Researcher: The surface this nanobody covers is a group of strands and adjoining loops on Ferrous iron transport protein A from Sphaerisporangium, with hydrophobic side chains among arginines and glutamates.

The target is: MEYTVKVRRGVDAEAWGMRIGIRRFTGGDGPRAVLLGVRAAGAAEPEAFLLGPGESAEAGGRVLVVREIAAEHVLVASEGEPWPGAGTEPPA

The starting nanobody is: QVQLQESGGGLVQAGGSLRLSCAASGSTFSIYSMGWYRQAPGKQRELVAHSNRNGGTYYADSVKGRFTISRDNAKNTVYLQMNSLKPEDTAVYYCNAVRLTPSDGLDEYWGQGTQVTVSS

Computed backbone of the complex, before any changes:
């Protein structure tokens, strides 16, 4: 089942065992893309992916999809609950 | 610590093709994601194409189907094949290299740019 996590500018999200953050928005007056930083738990190095709307990357053994790029956030989707065992609520 | 040098720009008629090259020196090319940006006079620099380190690619809508980014890690070089060129593709094209450091900082480099001019 696909779940969506909102990643806000300036605030890394914890989801699916990884830290996901916006490093920058890119582009000019046209459609935006986002440079996402992703670090799996325990990983020594993060990875960066530049993605437009509907595009995906593999990180932490899973596919992450950027479903929406808004002015101050992006919606990132993946299969499986973002916070297993914590119900449907994100961690504080 | 990484130096990028673009080449392959020039004057071409509409409908023509050009291949841009960006040679990297100073560090291991393969740890960077590589991209091409362009800037026309009076406009902001815009993303054209990007090759993520793991082989995924991104293209701006205005160039999809006409431009292809590729990389040759053995030569530390990224390419932009530009086909079916239009006058609106006229710009200075910049090569970009980016990665995240272990402390989540951006480690980013830009080339000096190469002029592409498409005449009608």
């Amino acid at each position: 089942m696909e779940y969506t996590v909102k990643v806000r500018r300036g605030v890394d999200a914890e989801a699916w065992g990884m830290r996901i953050g916006i490093r920058r928005f890119t582009g000019g007056d046209g459609p935006r893309a986002v440079l996402l930083g992703v670090r799996a738990a325990g990983a020594a190095e993060p990875e960066a992916f530049l993605l437009g709307p509907g595009e995906s990357a593999e990180a932490g053994g899973r596919v992450l999809v950027v479903r929406e790029i808004a002015a101050e956030h992006v919606l990132v989707a993946s299969e499986g609950e973002p916070w297993p065992g914590a119900g449907t609520e994100p961690p504080a | 610590q990484v130096q990028l040098q673009e080449s392959g720009g020039g004057l071409v008629q509409a409908g023509g093709s050009l291949r841009l090259s960006c040679a990297a020196s100073g560090s291991t090319f393969s740890i960077y994601s590589m991209g091409w940006y362009r800037q026309a006079p009076g406009k902001q620099r815009e993303l054209v194409a990007h090759s993520n380190r793991n082989g995924g690619t991104y293209y701006a809508d205005s160039v999809k189907g006409r431009f292809t980014i590729s990389r040759d890690n053995a030569k530390n070089t990224v390419y932009l094949q530009m086909n079916s060129l239009k006058p609106e593709d006229t710009a200075v094209y910049y090569c970009n290299a980016v990665r995240l450091t272990p402390s989540d900082g951006l480690d980013e480099y830009w080339g000096q740019g190469t002029q592409v001019t498409v005449s009608s």

Numbering is sequential along each chain, with no antibody scheme. How do they meet?

Modeller: Every structure and change in binding here is computed, not measured. The binder's CDR2 loop covers target F49 and L50 and pairs with target E47. Its CDR3 rests L100 on target R23, P46 and A48, and offers acidic side chains to target R19, R24 and R39. From the binder's framework, Y37 hydrogen-bonds to target R24 and L47 leans on target L50.

Researcher: What do the binder substitutions S33->L in CDR1 and N52->Y in CDR2 do?

Modeller: The variant is predicted to bind far more weakly than the start. Originally, S33 grazes target A48, while N52 lies against target F49 and hydrogen-bonds to the target's L50 backbone. Two larger residues may crowd this area, but no reliable pose emerges to show it.

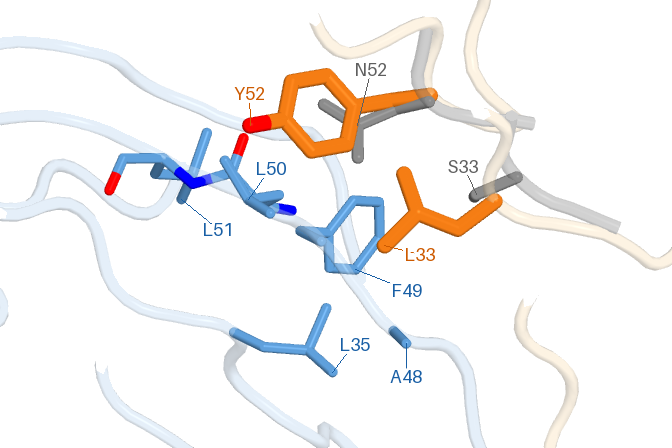
N52->Y and S33->L overlaid on the earlier pose near target A48, F49 and L50, with old side chains gray, new ones orange and target residues blue. Each close-up shows one of several predicted models, with close polar atoms joined by dashes; a bond that most other predictions lack is treated as absent in the text.

Researcher: And N52->D and N54->R in CDR2, with D104->G and D107->L in CDR3?

Modeller: Predicted binding is about unchanged, so the start remains the current lead. R54 gains a salt bridge to target E47, but binder R53 loses its own, and D52 makes little contact. G104 trades salt bridges to target R19 and R39 for a backbone hydrogen bond to target R23. Position 107 has no steady contact either way. Gains and losses may cancel.

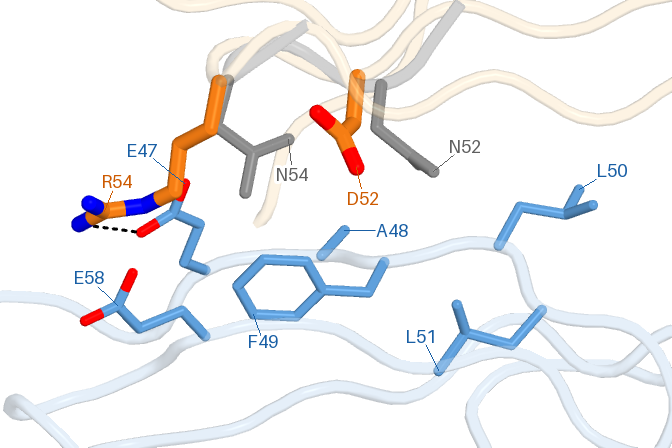
N54->R and N52->D beside target E47, F49 and L50.

Researcher: What about H50->N, L100->R and T101->S?

Modeller: That ranks far lower, and its placement is uncertain. In the current lead, H50 in CDR2 rests on target L50, and T101 in CDR3 makes little contact. Replacing L100 with arginine could spoil its packing and bring positive charge near target R23.

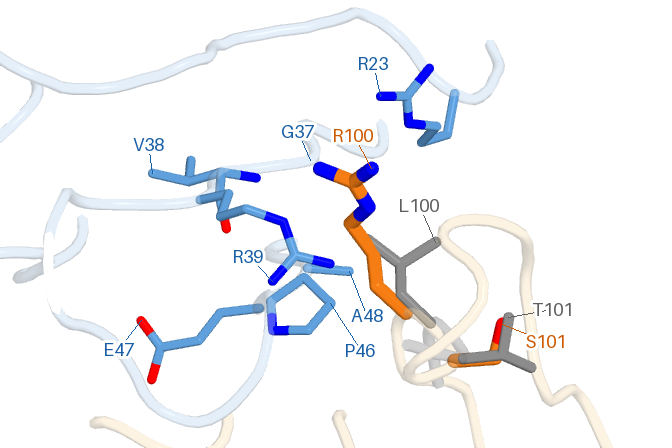
L100->R and T101->S near target R23, R39 and P46.

Researcher: And N52->D, N54->D, L100->Q and T101->L?

Modeller: The modelled interaction gets much weaker, with no dependable pose. Both original asparagines lie against target F49, and L100 again gives way to a polar residue. Lost packing is plausible, though four simultaneous substitutions obscure the cause.

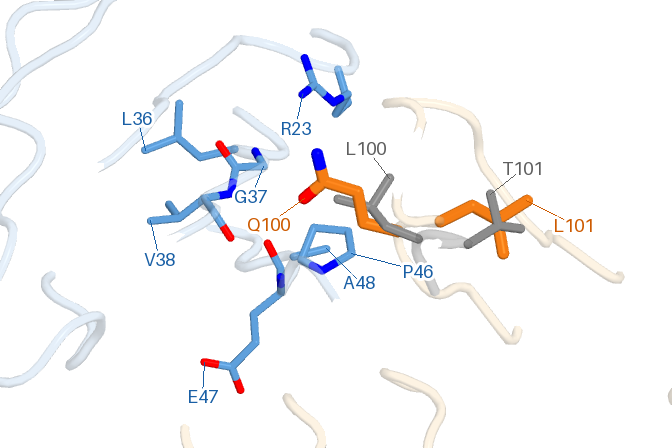
L100->Q and T101->L overlaid on the earlier pose near target R23, P46 and A48.

Researcher: How do H50->M and Y58->M, both in CDR2, fare?

Modeller: They are predicted to weaken binding. M50 still meets target L50, but M58 touches target L51 and E55, giving up the tyrosine's contacts with target A33, L50 and G52. A flat ring probably covers that patch better than a flexible chain.

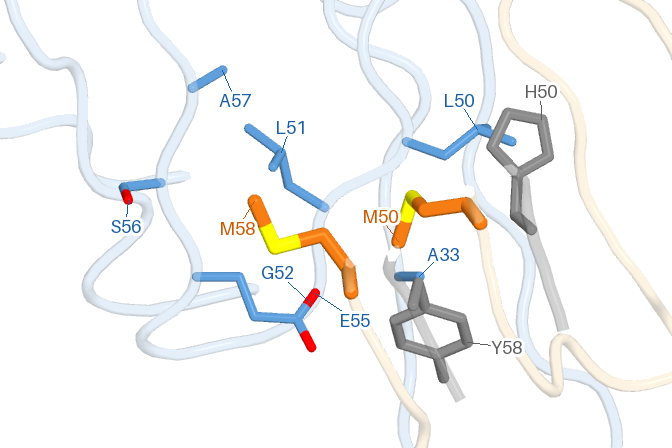
Y58->M and H50->M around target A33, L50 and E55.

Researcher: What about H50->F, Y58->F and D104->H?

Modeller: This variant is predicted to bind worse. The phenylalanines preserve most of the packing, apart from that with target E55. H104 lies against target R19, R39 and P46 without the aspartate's salt bridges, and its packing may be too limited to make up for them.

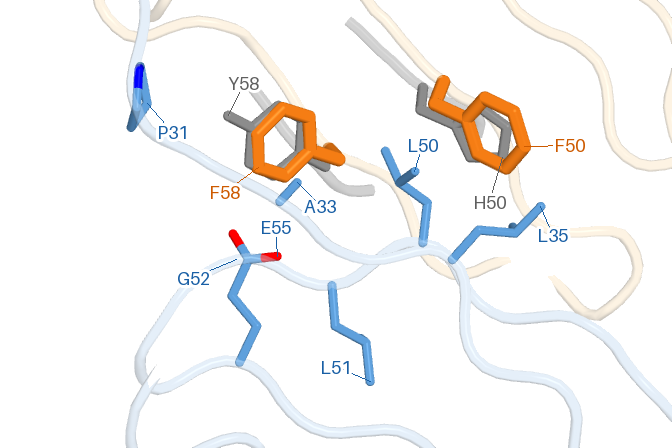
Y58->F and H50->F near target A33, L50 and G52.

Researcher: And S30->D, Y32->H and S33->N in CDR1, plus E108->K in CDR3?

Modeller: It ranks lower. Positions 30 and 32 make no lasting contact, and N33 adds a hydrogen bond to the target's A48 backbone. K108, however, replaces a salt bridge to target R24 with neighbouring positive charges, the likeliest cost.

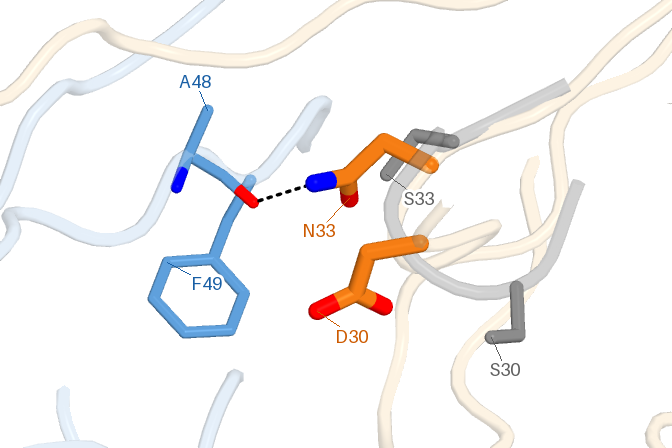
S33->N and S30->D with target A48 and F49.

Researcher: What do H50->L, P102->Y and S103->Y do?

Modeller: They are predicted to weaken binding greatly, leaving no trustworthy pose. In the current lead, H50 sits against target L50, and the backbone of P102 in CDR3 hydrogen-bonds to target R39, which S103 skims. Losing proline's rigidity while adding two aromatic rings might reshape the loop, but the contacts cannot settle it.

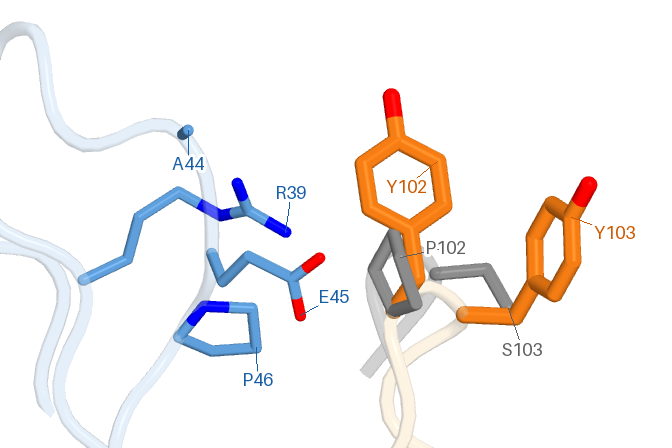
P102->Y and S103->Y near target R39, E45 and P46.

Researcher: What happens with S33->N and N54->R?

Modeller: The variant is predicted to bind more tightly and becomes the current lead, so both substitutions carry forward. N33 bonds to the backbone of target A48, which serine only brushes. R54 leaves target F49 for a salt bridge with target E47 and a hydrogen bond to the target's E58 backbone. Its reach and charge seem to suit this acidic spot. Both substitutions appear in earlier variants with no net gain, so their companions probably matter.

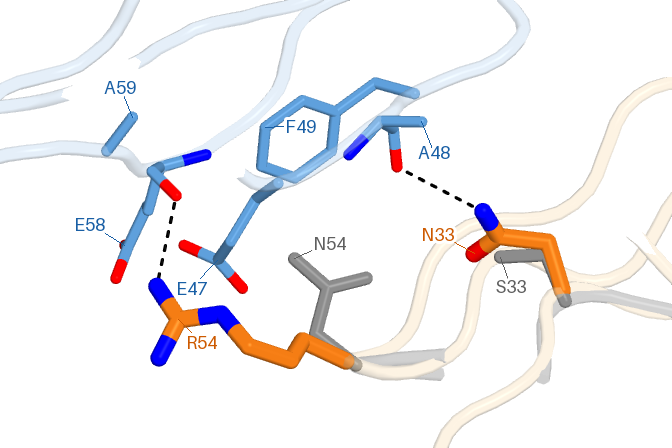
N54->R and S33->N beside target E47, A48 and E58.

Researcher: From there, what about N52->Y and Y58->E?

Modeller: The modelled interaction gets far weaker. Y52 keeps the asparagine's contacts, but binder E58 loses the ring's packing and sits near the like charge of target E55. Binder N33 and R54 also lose their hydrogen bonds to target backbone. Position 58 is the stronger suspect.

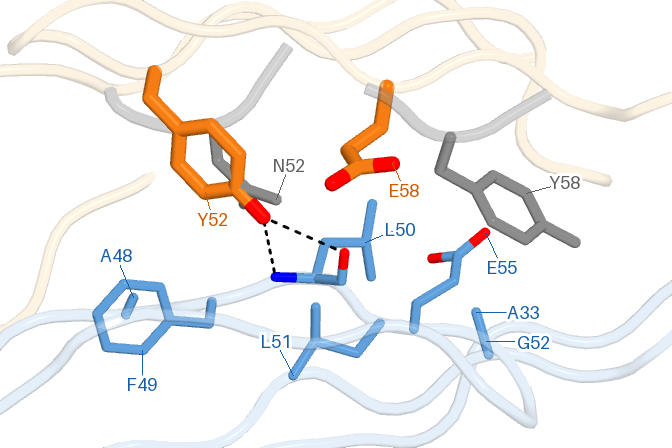
Y58->E and N52->Y near target F49, L50 and E55.

Researcher: And R53->D in CDR2 with L100->K?

Modeller: It ranks far lower and cannot be placed reliably. The first reverses the charge paired with target E47; the second puts charge where leucine packs against target R23, P46 and A48. Either could be responsible.

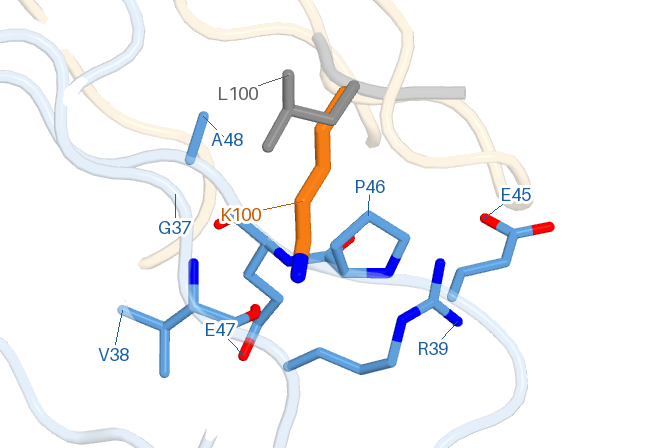
L100->K overlaid on the earlier pose near target P46 and A48.

Researcher: What about N52->F, N96->Q and L106->G?

Modeller: That is predicted to bind much worse, with an uncertain pose. Phenylalanine's side chain cannot make N52's hydrogen bond to the target's L50 backbone. N96 and L106 hardly meet the target, though they might support CDR3's shape.

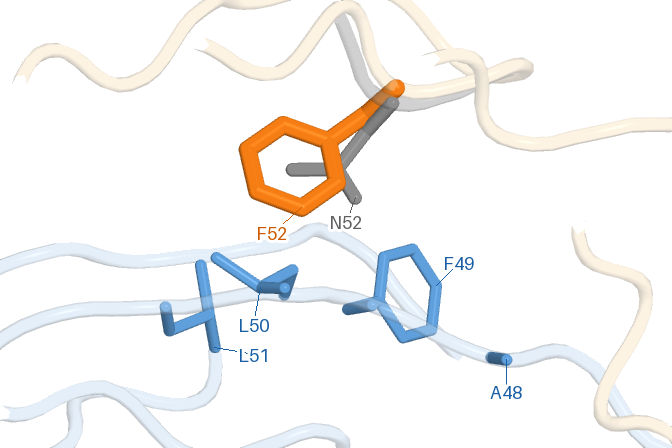
N52->F overlaid on the earlier pose near target F49 and L50.

Researcher: And R54->I with T101->R?

Modeller: Predicted binding weakens. I54 rests on target F49 and A57, losing the links to target E47 and E58, a probable cost. Binder Y37 also loses its bond to target R24, while position 101 stays peripheral.

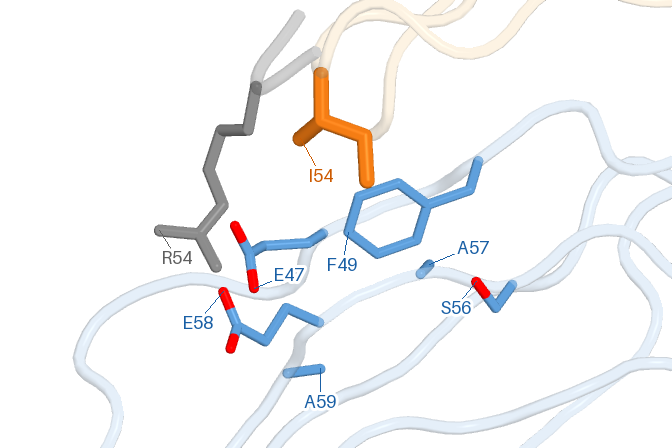
R54->I near target E47, F49 and A57.

Researcher: How about Y58->W, P102->M and D104->M?

Modeller: The modelled interaction gets stronger, and all three enter the current lead. M104 exchanges salt bridges for packing across target R19, R23, G37, V38, R39 and P46, plus a backbone bond to target R23. Arginine's hydrocarbon stem may explain why methionine fits. M102 keeps its backbone bond to target R39 and adds target P46, while W58 still covers target A33 and L50. The gain cannot be assigned to any one of the three.

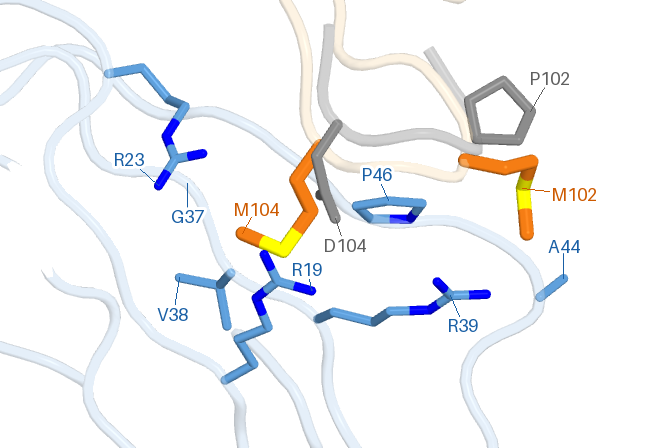
D104->M and P102->M among target R19, R23, R39 and P46.

Researcher: And R54->S, R99->P and E108->M?

Modeller: This ranks far lower, without a dependable pose. It removes the salt-bridge partners of target E47, E45 and R24, respectively, and proline may also distort CDR3.

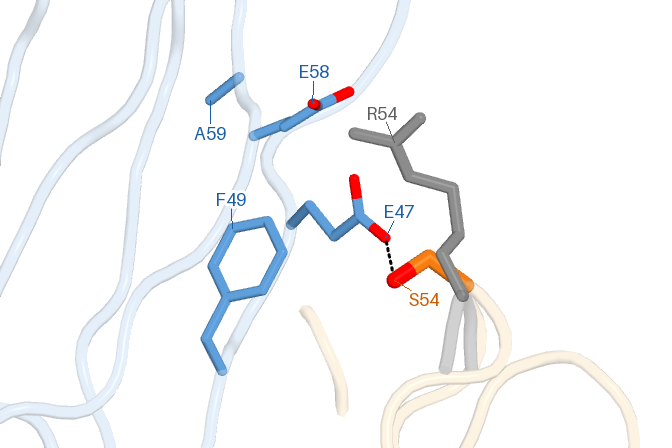
R54->S near target E47 and E58.

Researcher: What about N52->D, W58->Y, V98->L and D107->L?

Modeller: Together they are predicted to strengthen binding, giving a new current lead. L98 in CDR3 settles against target L35, which valine scarcely reaches, and Y58 adds a hydrogen bond to the target's P31 backbone. Binder R53 pairs with target E45. These gains apparently outweigh D52's lost contacts with target F49 and L50; L107 makes no steady contact.

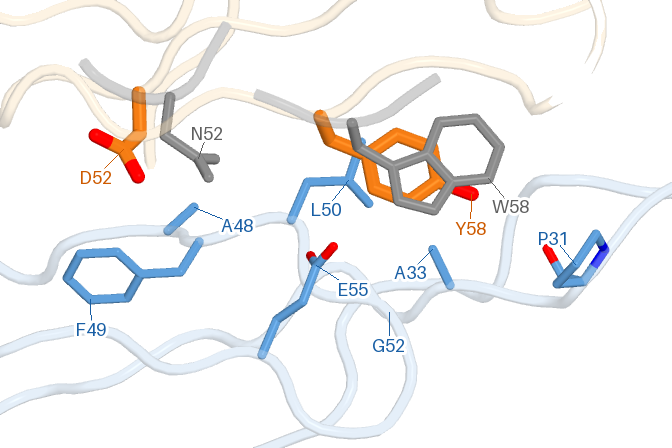
W58->Y and N52->D near target P31, F49 and L50.

Researcher: And D52->N with M104->G?

Modeller: It is predicted to bind more weakly. N52 regains target F49 and L50, but G104 retains only the backbone bond to target R23, suggesting that methionine's packing matters.

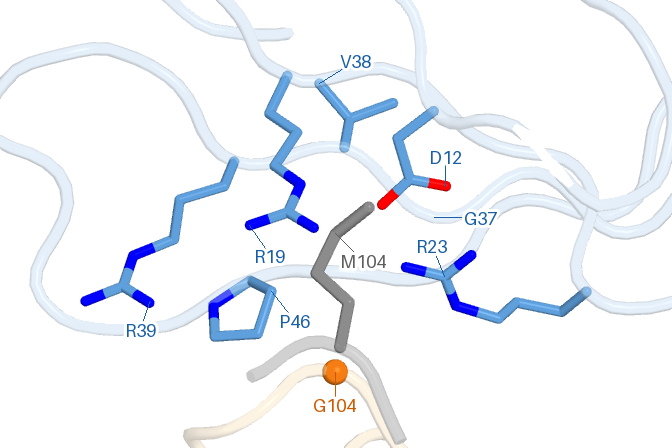
M104->G near target R19, R23 and R39.

Researcher: Which design ranks highest overall?

Modeller: The one carrying S33->N, N52->D, N54->R, V98->L, P102->M, D104->M and D107->L, predicted to bind far more tightly than the start: QVQLQESGGGLVQAGGSLRLSCAASGSTFSIYNMGWYRQAPGKQRELVAHSDRRGGTYYADSVKGRFTISRDNAKNTVYLQMNSLKPEDTAVYYCNALRLTMSMGLLEYWGQGTQVTVSS

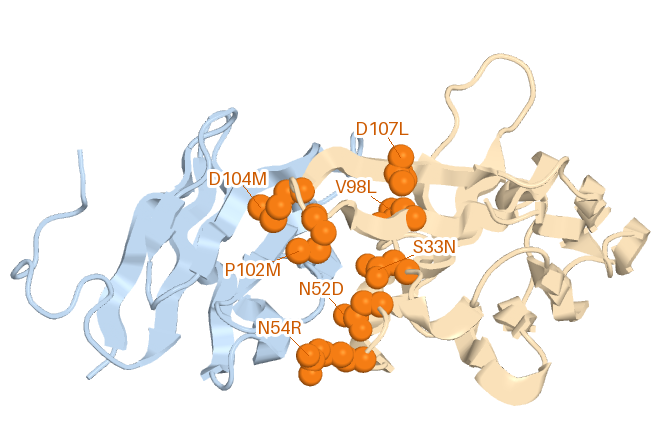
The final complex, with the target pale blue, the binder pale orange and substituted side chains as orange spheres.

Researcher: What does this target want from a binder?

Modeller: The predictions favor a hydrophobic CDR3, with L98 on target L35 and L100, M102 and M104 around target P46 and nearby arginines. They favor a ring at binder position 58 over target A33 and L50, N33 bonding to target backbone, and complementary charges: R53, R54 and E108 opposite target E45, E47 and R24. They disfavor polar replacements for L100, an acid at 58, aromatics at 52 and loss of those charge pairs. Since substitutions come in groups, each preference remains an inference.